# Substitutions in a minibinder against a DUF424 protein

The target is a DUF424 domain-containing protein from Methanosarcinales. Its binding site spans several strands and adjoining helices and loops, mixing hydrophobic side chains with polar groups.

Target sequence: MAGSIMYLKTHTSDGTLLIAICDRELIGQTFSDGLLTLEVSEFFYRGEIASSSDIRDALEHAMVANLVGERSVGHALEGGFIIEENILIIDGIPHAQMATAASLPVNASGATDVIGRD

Starting 72-residue binder: DELKKALVEFLQNLILKVKRKAGENPELAEKKIKELEGMIEKFKSGEEVSSKEMLSLIQKVFEKMFKFLLEN

Predicted structure:
Amino acid sequence: MAGSIMYLKTHTSDGTLLIAICDRELIGQTFSDGLLTLEVSEFFYRGEIASSSDIRDALEHAMVANLVGERSVGHALEGGFIIEENILIIDGIPHAQMATAASLPVNASGATDVIGRD
Amino acid sequence: DELKKALVEFLQNLILKVKRKAGENPELAEKKIKELEGMIEKFKSGEEVSSKEMLSLIQKVFEKMFKFLLEN
Repeated sequence: MAGSIMYLKTHTSDGTLLIAICDRELIGQTFSDGLLTLEVSEFFYRGEIASSSDIRDALEHAMVANLVGERSVGHALEGGFIIEENILIIDGIPHAQMATAASLPVNASGATDVIGRD
Repeated sequence: DELKKALVEFLQNLILKVKRKAGENPELAEKKIKELEGMIEKFKSGEEVSSKEMLSLIQKVFEKMFKFLLEN
């Protein structure tokens, strides 16, 4: 993969960190399956172009994260930051969320104390 | 303010997950949705809550909702 095709948006205040990650091509689109609607808003998701390593590094330090898209969600799943049971599929598009303790020890499990599984 | 908007969007998306998993316990799901909506209104009203306090509340609420989602 030539670098990556994901957006990484950082929302921070006073050292507190929420990140929003989406596959680049999804930005600004709305997906619906009749009951639920997912909007990939530019305000929330349009940040910097990010590689898979950028995504992993960001998730290791994030307190709260939103992820949309097969690549974005896939990296979080492979890294142990989320589990499959928390992936919501809307119109074929996966969406996941992560919340973790303020300090995430990289060596312990990569996803220690994340809401969900390590 | 921008962080508050981002946190509100996080909570709105969490409501989607609760709605998707409501099938086995719709009454409990509705209760959880009302809790999330209350937090959204609290953040929108400009209540004096620091960003660290908002994130701590969200982390605790996410933990509770995650347990609900796994059990239902």

All structures and changes in binding are computed predictions, unconfirmed by experiment. The binder meets the site with helices 1 and 3. Each trial modifies, and is compared with, the template: the best design so far. Residues belong to the binder unless marked as the target's.

## Trial 1: S to N at position 51

Problem: S51, on helix 3, grazes target S13 and T16. Does an amide help?

Solution: The substitution is predicted to be tolerated, leaving the template unchanged. N51 hydrogen-bonds to target S13, perhaps merely replacing a bond to water.

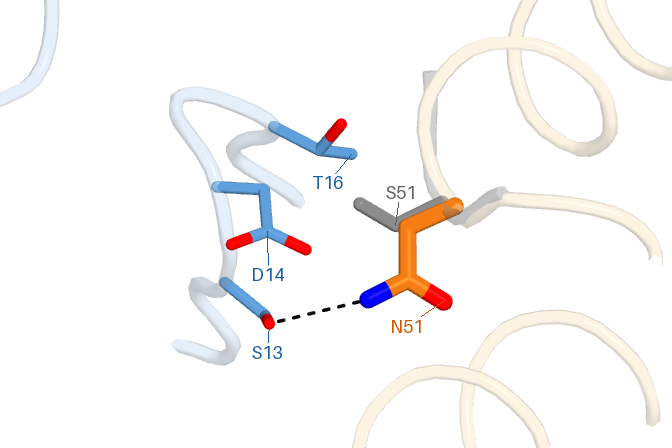
S to N at position 51 near target S13 and T16, with the old side chain gray, the new orange and target residues blue. The close-ups each come from a single predicted structure, whose polar contacts are dashed; the description keeps to bonds found in a majority of the models.

## Trial 2: K to Y at position 17

Problem: K17, on helix 1, touches target L88, A96 and Q97 and hydrogen-bonds to the target backbone at N86 and H95. What does tyrosine do?

Solution: It is predicted to boost binding greatly and enters the template. Y17 keeps those backbone bonds and adds bonds to target Q97's backbone and target H95. Its flat ring probably fits against target L88, H95 and Q97 better than flexible lysine.

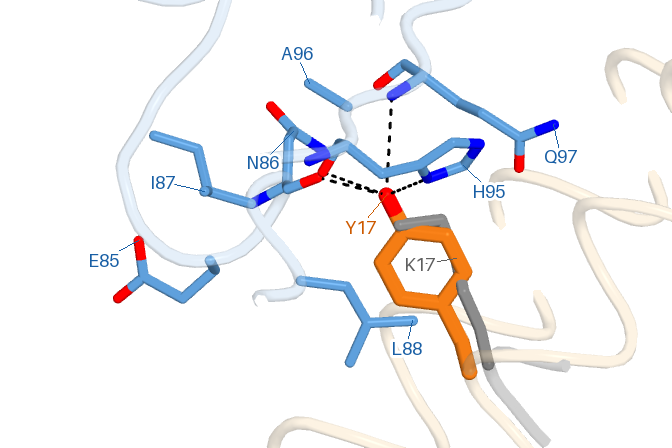
K to Y at position 17, near target N86, L88, H95 and Q97.

## Trial 3: L to K at position 16, Y to K at 17, L to A at 55

Problem: L16 touches target L36, Y17 lies against target L88 and H95, and L55 meets target T16, M63 and V64. How do the replacements fare?

Solution: They are predicted to be severely damaging. No reliable bound arrangement emerges, plausibly because three packing groups disappear together.

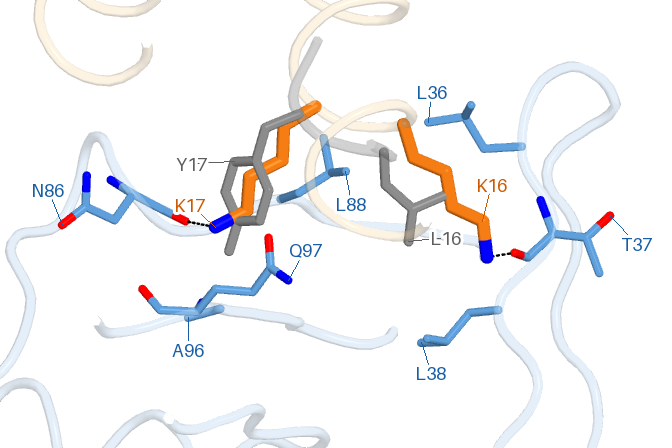
L to K at position 16 and Y to K at 17, near target L36 and L88.

## Trial 4: R to Y at position 20, Q to N at 59, F to M at 62

Problem: R20 forms a salt bridge with target D33, Q59 bonds to the target backbone at T100 and A101, and F62 covers target Q97 to A99. What happens?

Solution: A weaker binder is expected. Y20 adds packing but loses the bridge, N59 switches to target M63's backbone, and M62 keeps the same partners. No single cause is isolated.

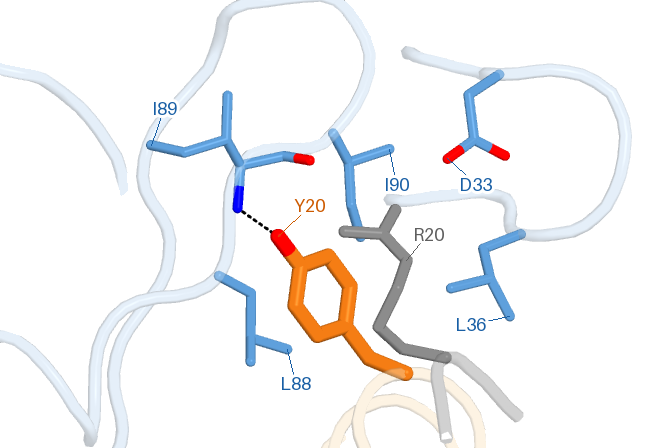
R to Y at position 20, near target D33, L36 and L88.

## Trial 5: K to R at position 5, I to V at 58, F to R at 66

Problem: K5 rests on target F43, I58 brushes target V64, and F66 touches target N86. Does binding change?

Solution: The set is predicted to improve binding and is carried forward. R5 still meets target F43, while V58 and R66 lack lasting contacts. The benefit may be indirect: E2 gains a hydrogen bond to target H11, and A6 and N13 gain packing.

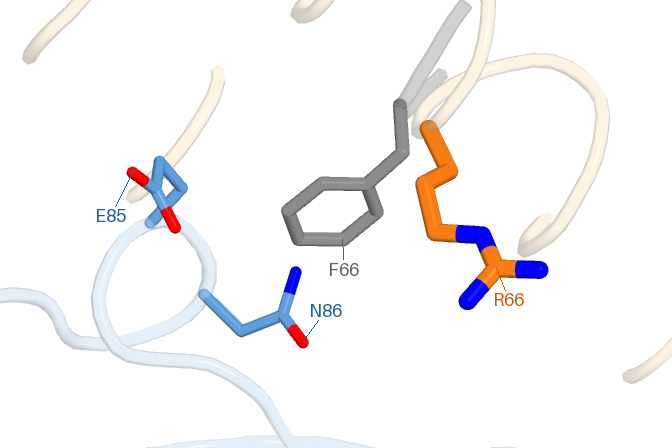
F to R at position 66, near target E85 and N86.

## Trial 6: R to I at position 5, R to W at 20, K to H at 52

Problem: R5 touches target F43, R20 pairs with target D33, and K52 skims target D14 and T16. What does reducing positive charge do?

Solution: These substitutions are predicted to diminish binding. W20 still contacts target L36 and L88 but loses the salt bridge and a bond to target I89's backbone, possibly without adequate compensation.

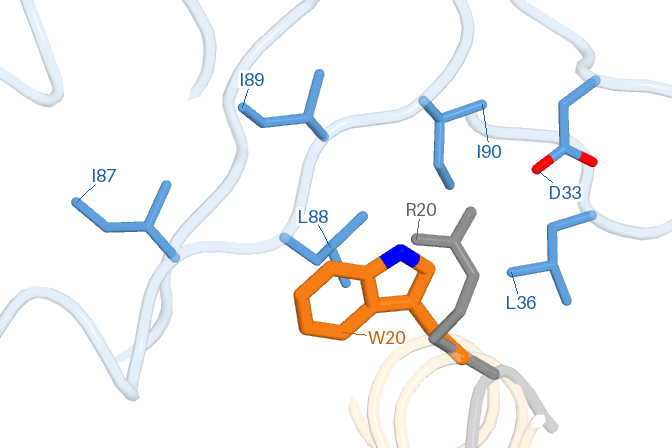
R to W at position 20, near target D33, L36 and L88.

## Trial 7: R to I at position 20, K to Y at 64

Problem: R20 reaches target D33, L36, L88 and I89, whereas K64 has no stable partner. How do uncharged replacements fare?

Solution: They are predicted to impair binding. I20 adds contact with target I90, Y64 remains unengaged, and the binder shifts. Lost polar contacts at position 20 may contribute.

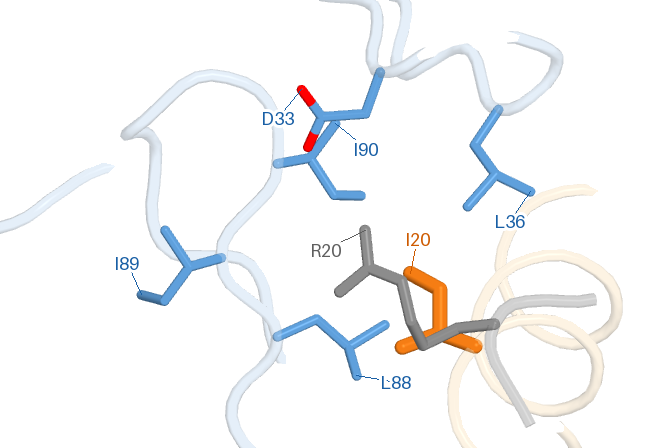
R to I at position 20, near target D33, L88 and I90.

## Trial 8: Y to F at position 17, R to P at 20, K to Q at 64

Problem: Y17 hydrogen-bonds to target H95, A96 and Q97, R20 pairs with target D33, and K64 is unengaged. What follows?

Solution: The combination is predicted to be tolerated, and the template stays. F17 loses the hydrogen bonds but extends its packing to target L104 and V106, while P20 touches target L35 and L36. This packing may offset the missing polar contacts.

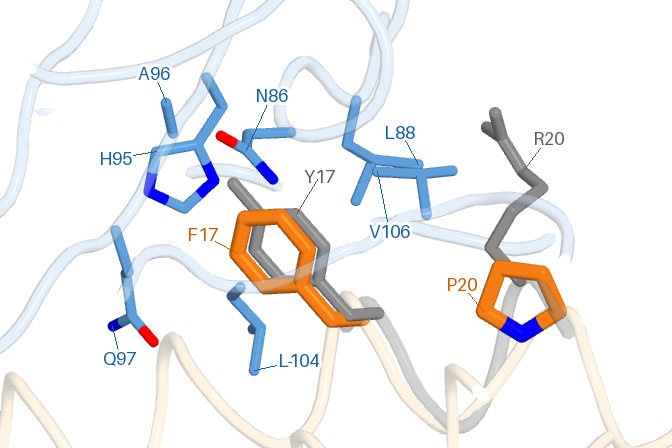
Y to F at position 17 and R to P at 20, with target L88, H95 and L104.

## Trial 9: E to D at position 2, L to E at 3

Problem: E2 forms a salt bridge with target K9 and a hydrogen bond with target H11. L3 lies on target H11, S13 and T16. Do the new acids suit this patch?

Solution: A much weaker binder is expected. D2 loses both polar links, and E3 touches only target T12 and S13. Placing a charge where leucine packs is a plausible cost.

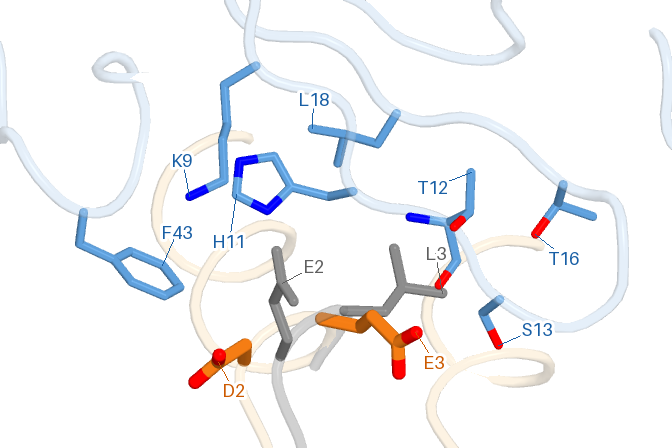
E to D at position 2 and L to E at 3, near target K9, H11 and S13.

## Trial 10: E to H at position 2, L to F at 7

Problem: E2 contacts target K9, H11 and F43, and L7 touches target L18. What do two rings do?

Solution: They are predicted to be advantageous, and both join the template. H2 retains only target F43, but F7 spans target T16, L18 and V64. Broader hydrophobic coverage probably outweighs the lost polar links.

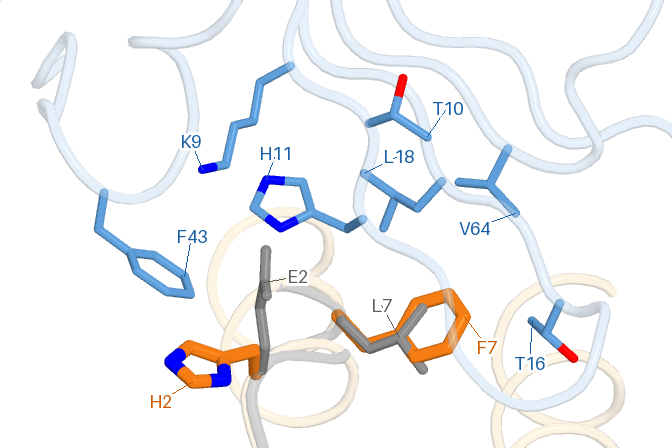
E to H at position 2 and L to F at 7, near target L18, F43 and V64.

## Trial 11: E to Y at position 9, L to M at 57, E to W at 63

Problem: E9 hydrogen-bonds to target S41 and touches target F44, while L57 and E63 lack persistent contacts. Does added bulk matter?

Solution: The set is predicted to be neutral and is not kept. Y9 meets target S41, F44, Y45 and the E39 backbone, and W63 reaches target A99 and I115, without evident benefit.

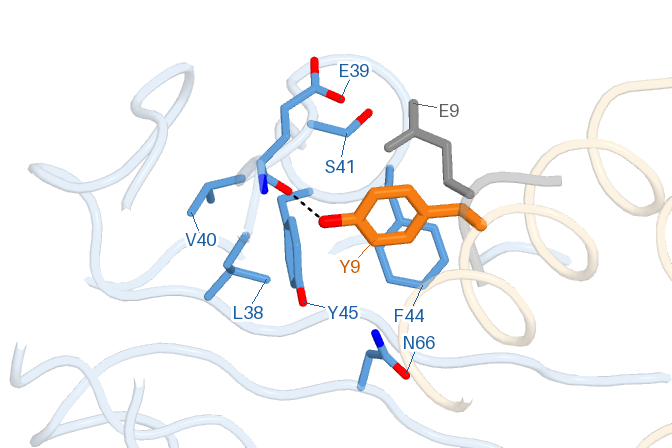
E to Y at position 9, near target E39, S41, F44 and Y45.

## Trial 12: E to Y at position 9, L to A at 14, K to L at 42

Problem: E9 meets target S41 and F44, L14 grazes target Q97, and K42, on helix 2, has no stable target partner. What results?

Solution: The trio is predicted to impair binding. Y9 repeats its trial 11 contacts, and N13 loses a bond to target N66. Shortening L14 may remove support within the binder.

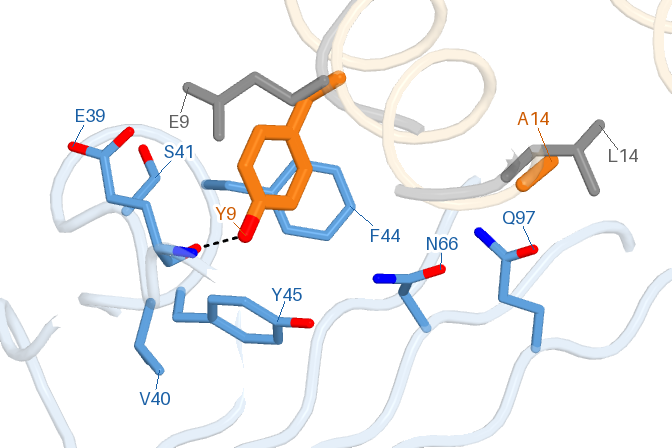
E to Y at position 9 and L to A at 14, near target F44 and Q97.

## Trial 13: A to G at position 6

Problem: A6 sits against target H11 and F44. What does removing its methyl group do?

Solution: This is predicted to diminish binding. G6 only brushes target L18 and F44, and both F10 and N13 lose contact with target N66. Poorer packing and a more flexible helix are likely reasons.

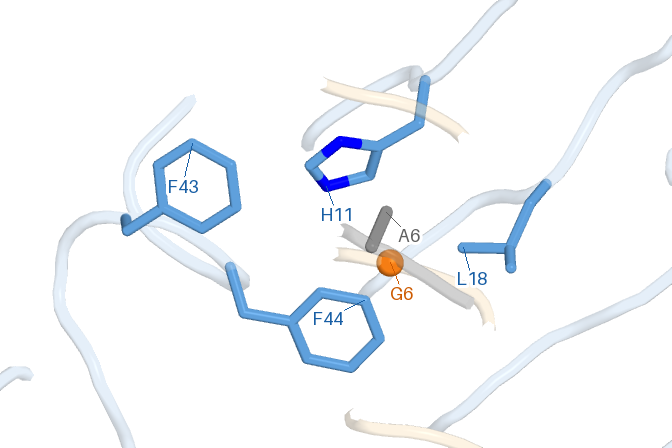
A to G at position 6, near target H11 and F44.

## Trial 14: A to G at position 6, E to Y at 9, L to A at 14

Problem: A6 and E9 both touch target F44, while L14 skims target Q97. How do these substitutions combine?

Solution: They are predicted to be strongly damaging. G6 and A14 make only glancing contact, and Y9 again reaches target Y45. The costs seen in trials 12 and 13 appear to accumulate.

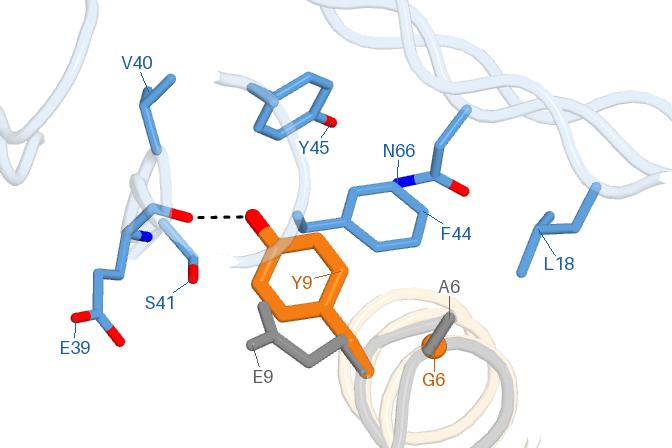
A to G at position 6 and E to Y at 9, near target L18, F44 and Y45.

## Trial 15: E to W at position 63

Problem: E63, on helix 3, makes no lasting target contact. What does tryptophan alone contribute?

Solution: It is predicted to be tolerated, and the template stands. W63 rests on target A99 and bonds to the target backbone at A99 and T100, suggesting that extra contact with this loop offers little.

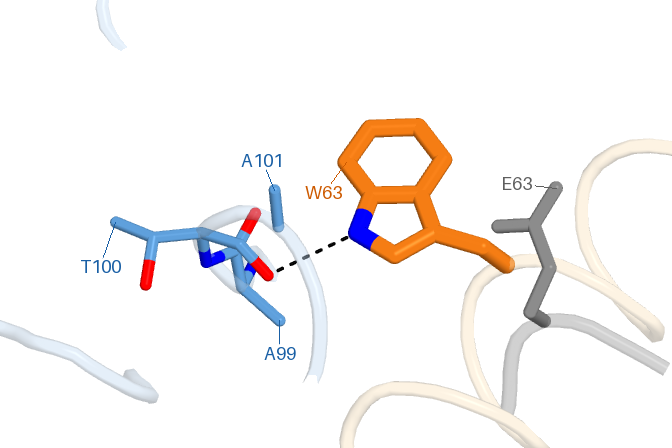
E to W at position 63, near target A99 and T100.

## Trial 16: A to N at position 6, N to S at 13, Y to W at 17

Problem: A6 touches target H11 and F44, N13 bonds to target N66, and Y17 bonds to target H95 and A96. How does resizing them play out?

Solution: A far weaker binder is expected. N6 and S13 add hydrogen bonds, but W17 leaves target H95 and Q97, and L3 loses its packing. Extra bulk at position 6 or 17 may disturb how helix 1 sits.

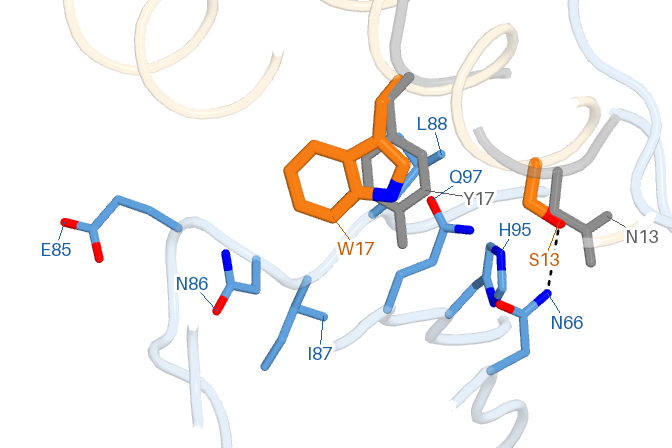
N to S at position 13 and Y to W at 17, near target N66, L88 and H95.

## Trial 17: F to Y at position 10, N to T at 13, Q to W at 59

Problem: F10 contacts target V64, N66 and Q97, N13 bonds to target N66, and Q59 skims target M63 and A99 to A101. What is the effect?

Solution: The set is predicted to impair binding sharply. Y10 loses contact with target N66 and a backbone bond to target Q97, although T13 bonds to both and W59 reaches target L104. The added hydroxyl at position 10 may fit poorly, but it is not tested alone.

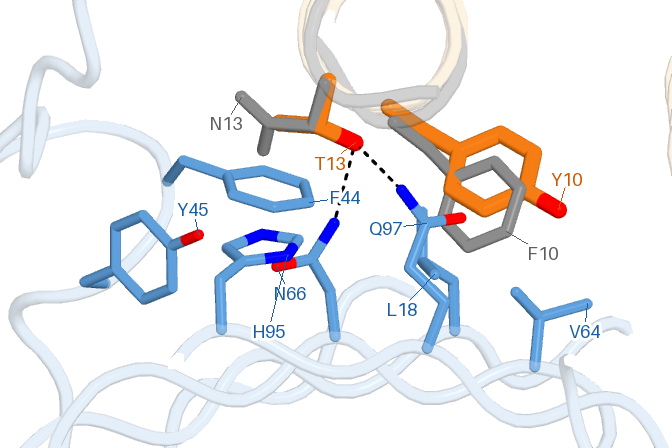
F to Y at position 10 and N to T at 13, near target V64, N66 and Q97.

## Trial 18: E to Y at position 9, L to A at 14

Problem: E9 meets target S41 and F44, and L14 brushes target Q97. How does this pair fare with K42 retained?

Solution: It is predicted to be damaging. Contacts change as in trial 12, so position 42 seems unimportant to that result. Since Y9 is tolerated in trial 11, A14 is the likelier cause.

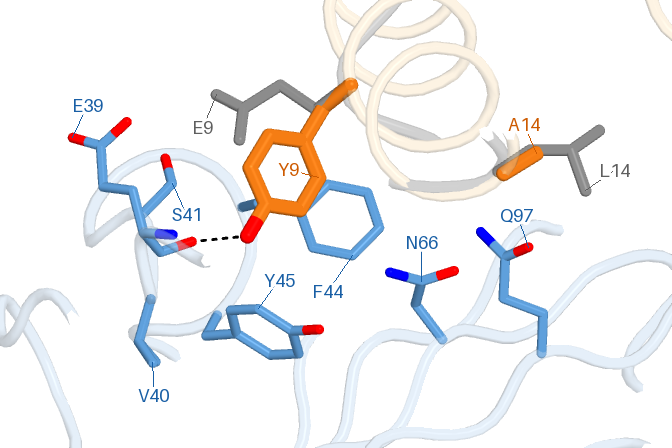
E to Y at position 9 and L to A at 14, near target S41, F44 and Q97.

## The resulting design

The best design comes from trial 10 and is expected to be a much stronger binder than the start. It carries H2, R5, F7, Y17, V58 and R66.

Final sequence: DHLKRAFVEFLQNLILYVKRKAGENPELAEKKIKELEGMIEKFKSGEEVSSKEMLSLVQKVFEKMRKFLLEN

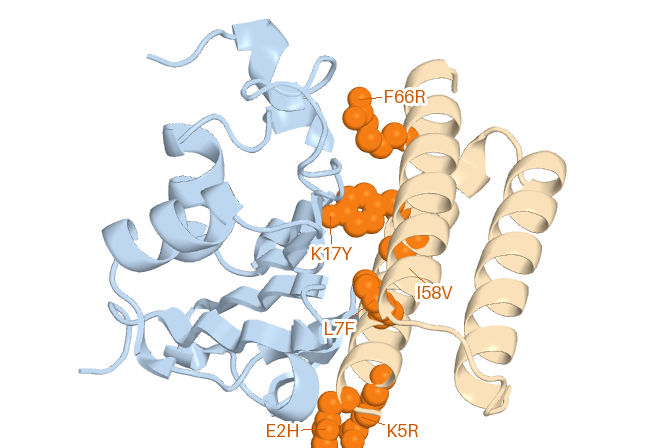
The final complex, with the target pale blue, the binder pale orange and side chains that differ from the start as orange spheres.

## What this target wants

The predictions favor an interface carried mainly by helix 1. The clearest preference is tyrosine at position 17, against target L88, H95 and Q97, with phenylalanine tolerated in one combination. Alanine is favored over glycine at position 6, beside target H11 and F44.

Evidence from combined substitutions supports L3 near target H11, F7 over target L18 and V64, and F10 and N13 beside target N66. Arginine at position 20, pairing with target D33, is the safer choice, though not indispensable. Hydrophobic L16, L55 and F62 supply further packing.

The predictions disfavor glycine at position 6, as well as combinations that put charges at packing positions 3, 16 or 17, trim L14 or L55 to alanine, or enlarge the rings at 10 or 17. Extra contacts at positions 51 and 63 bring no clear predicted gain.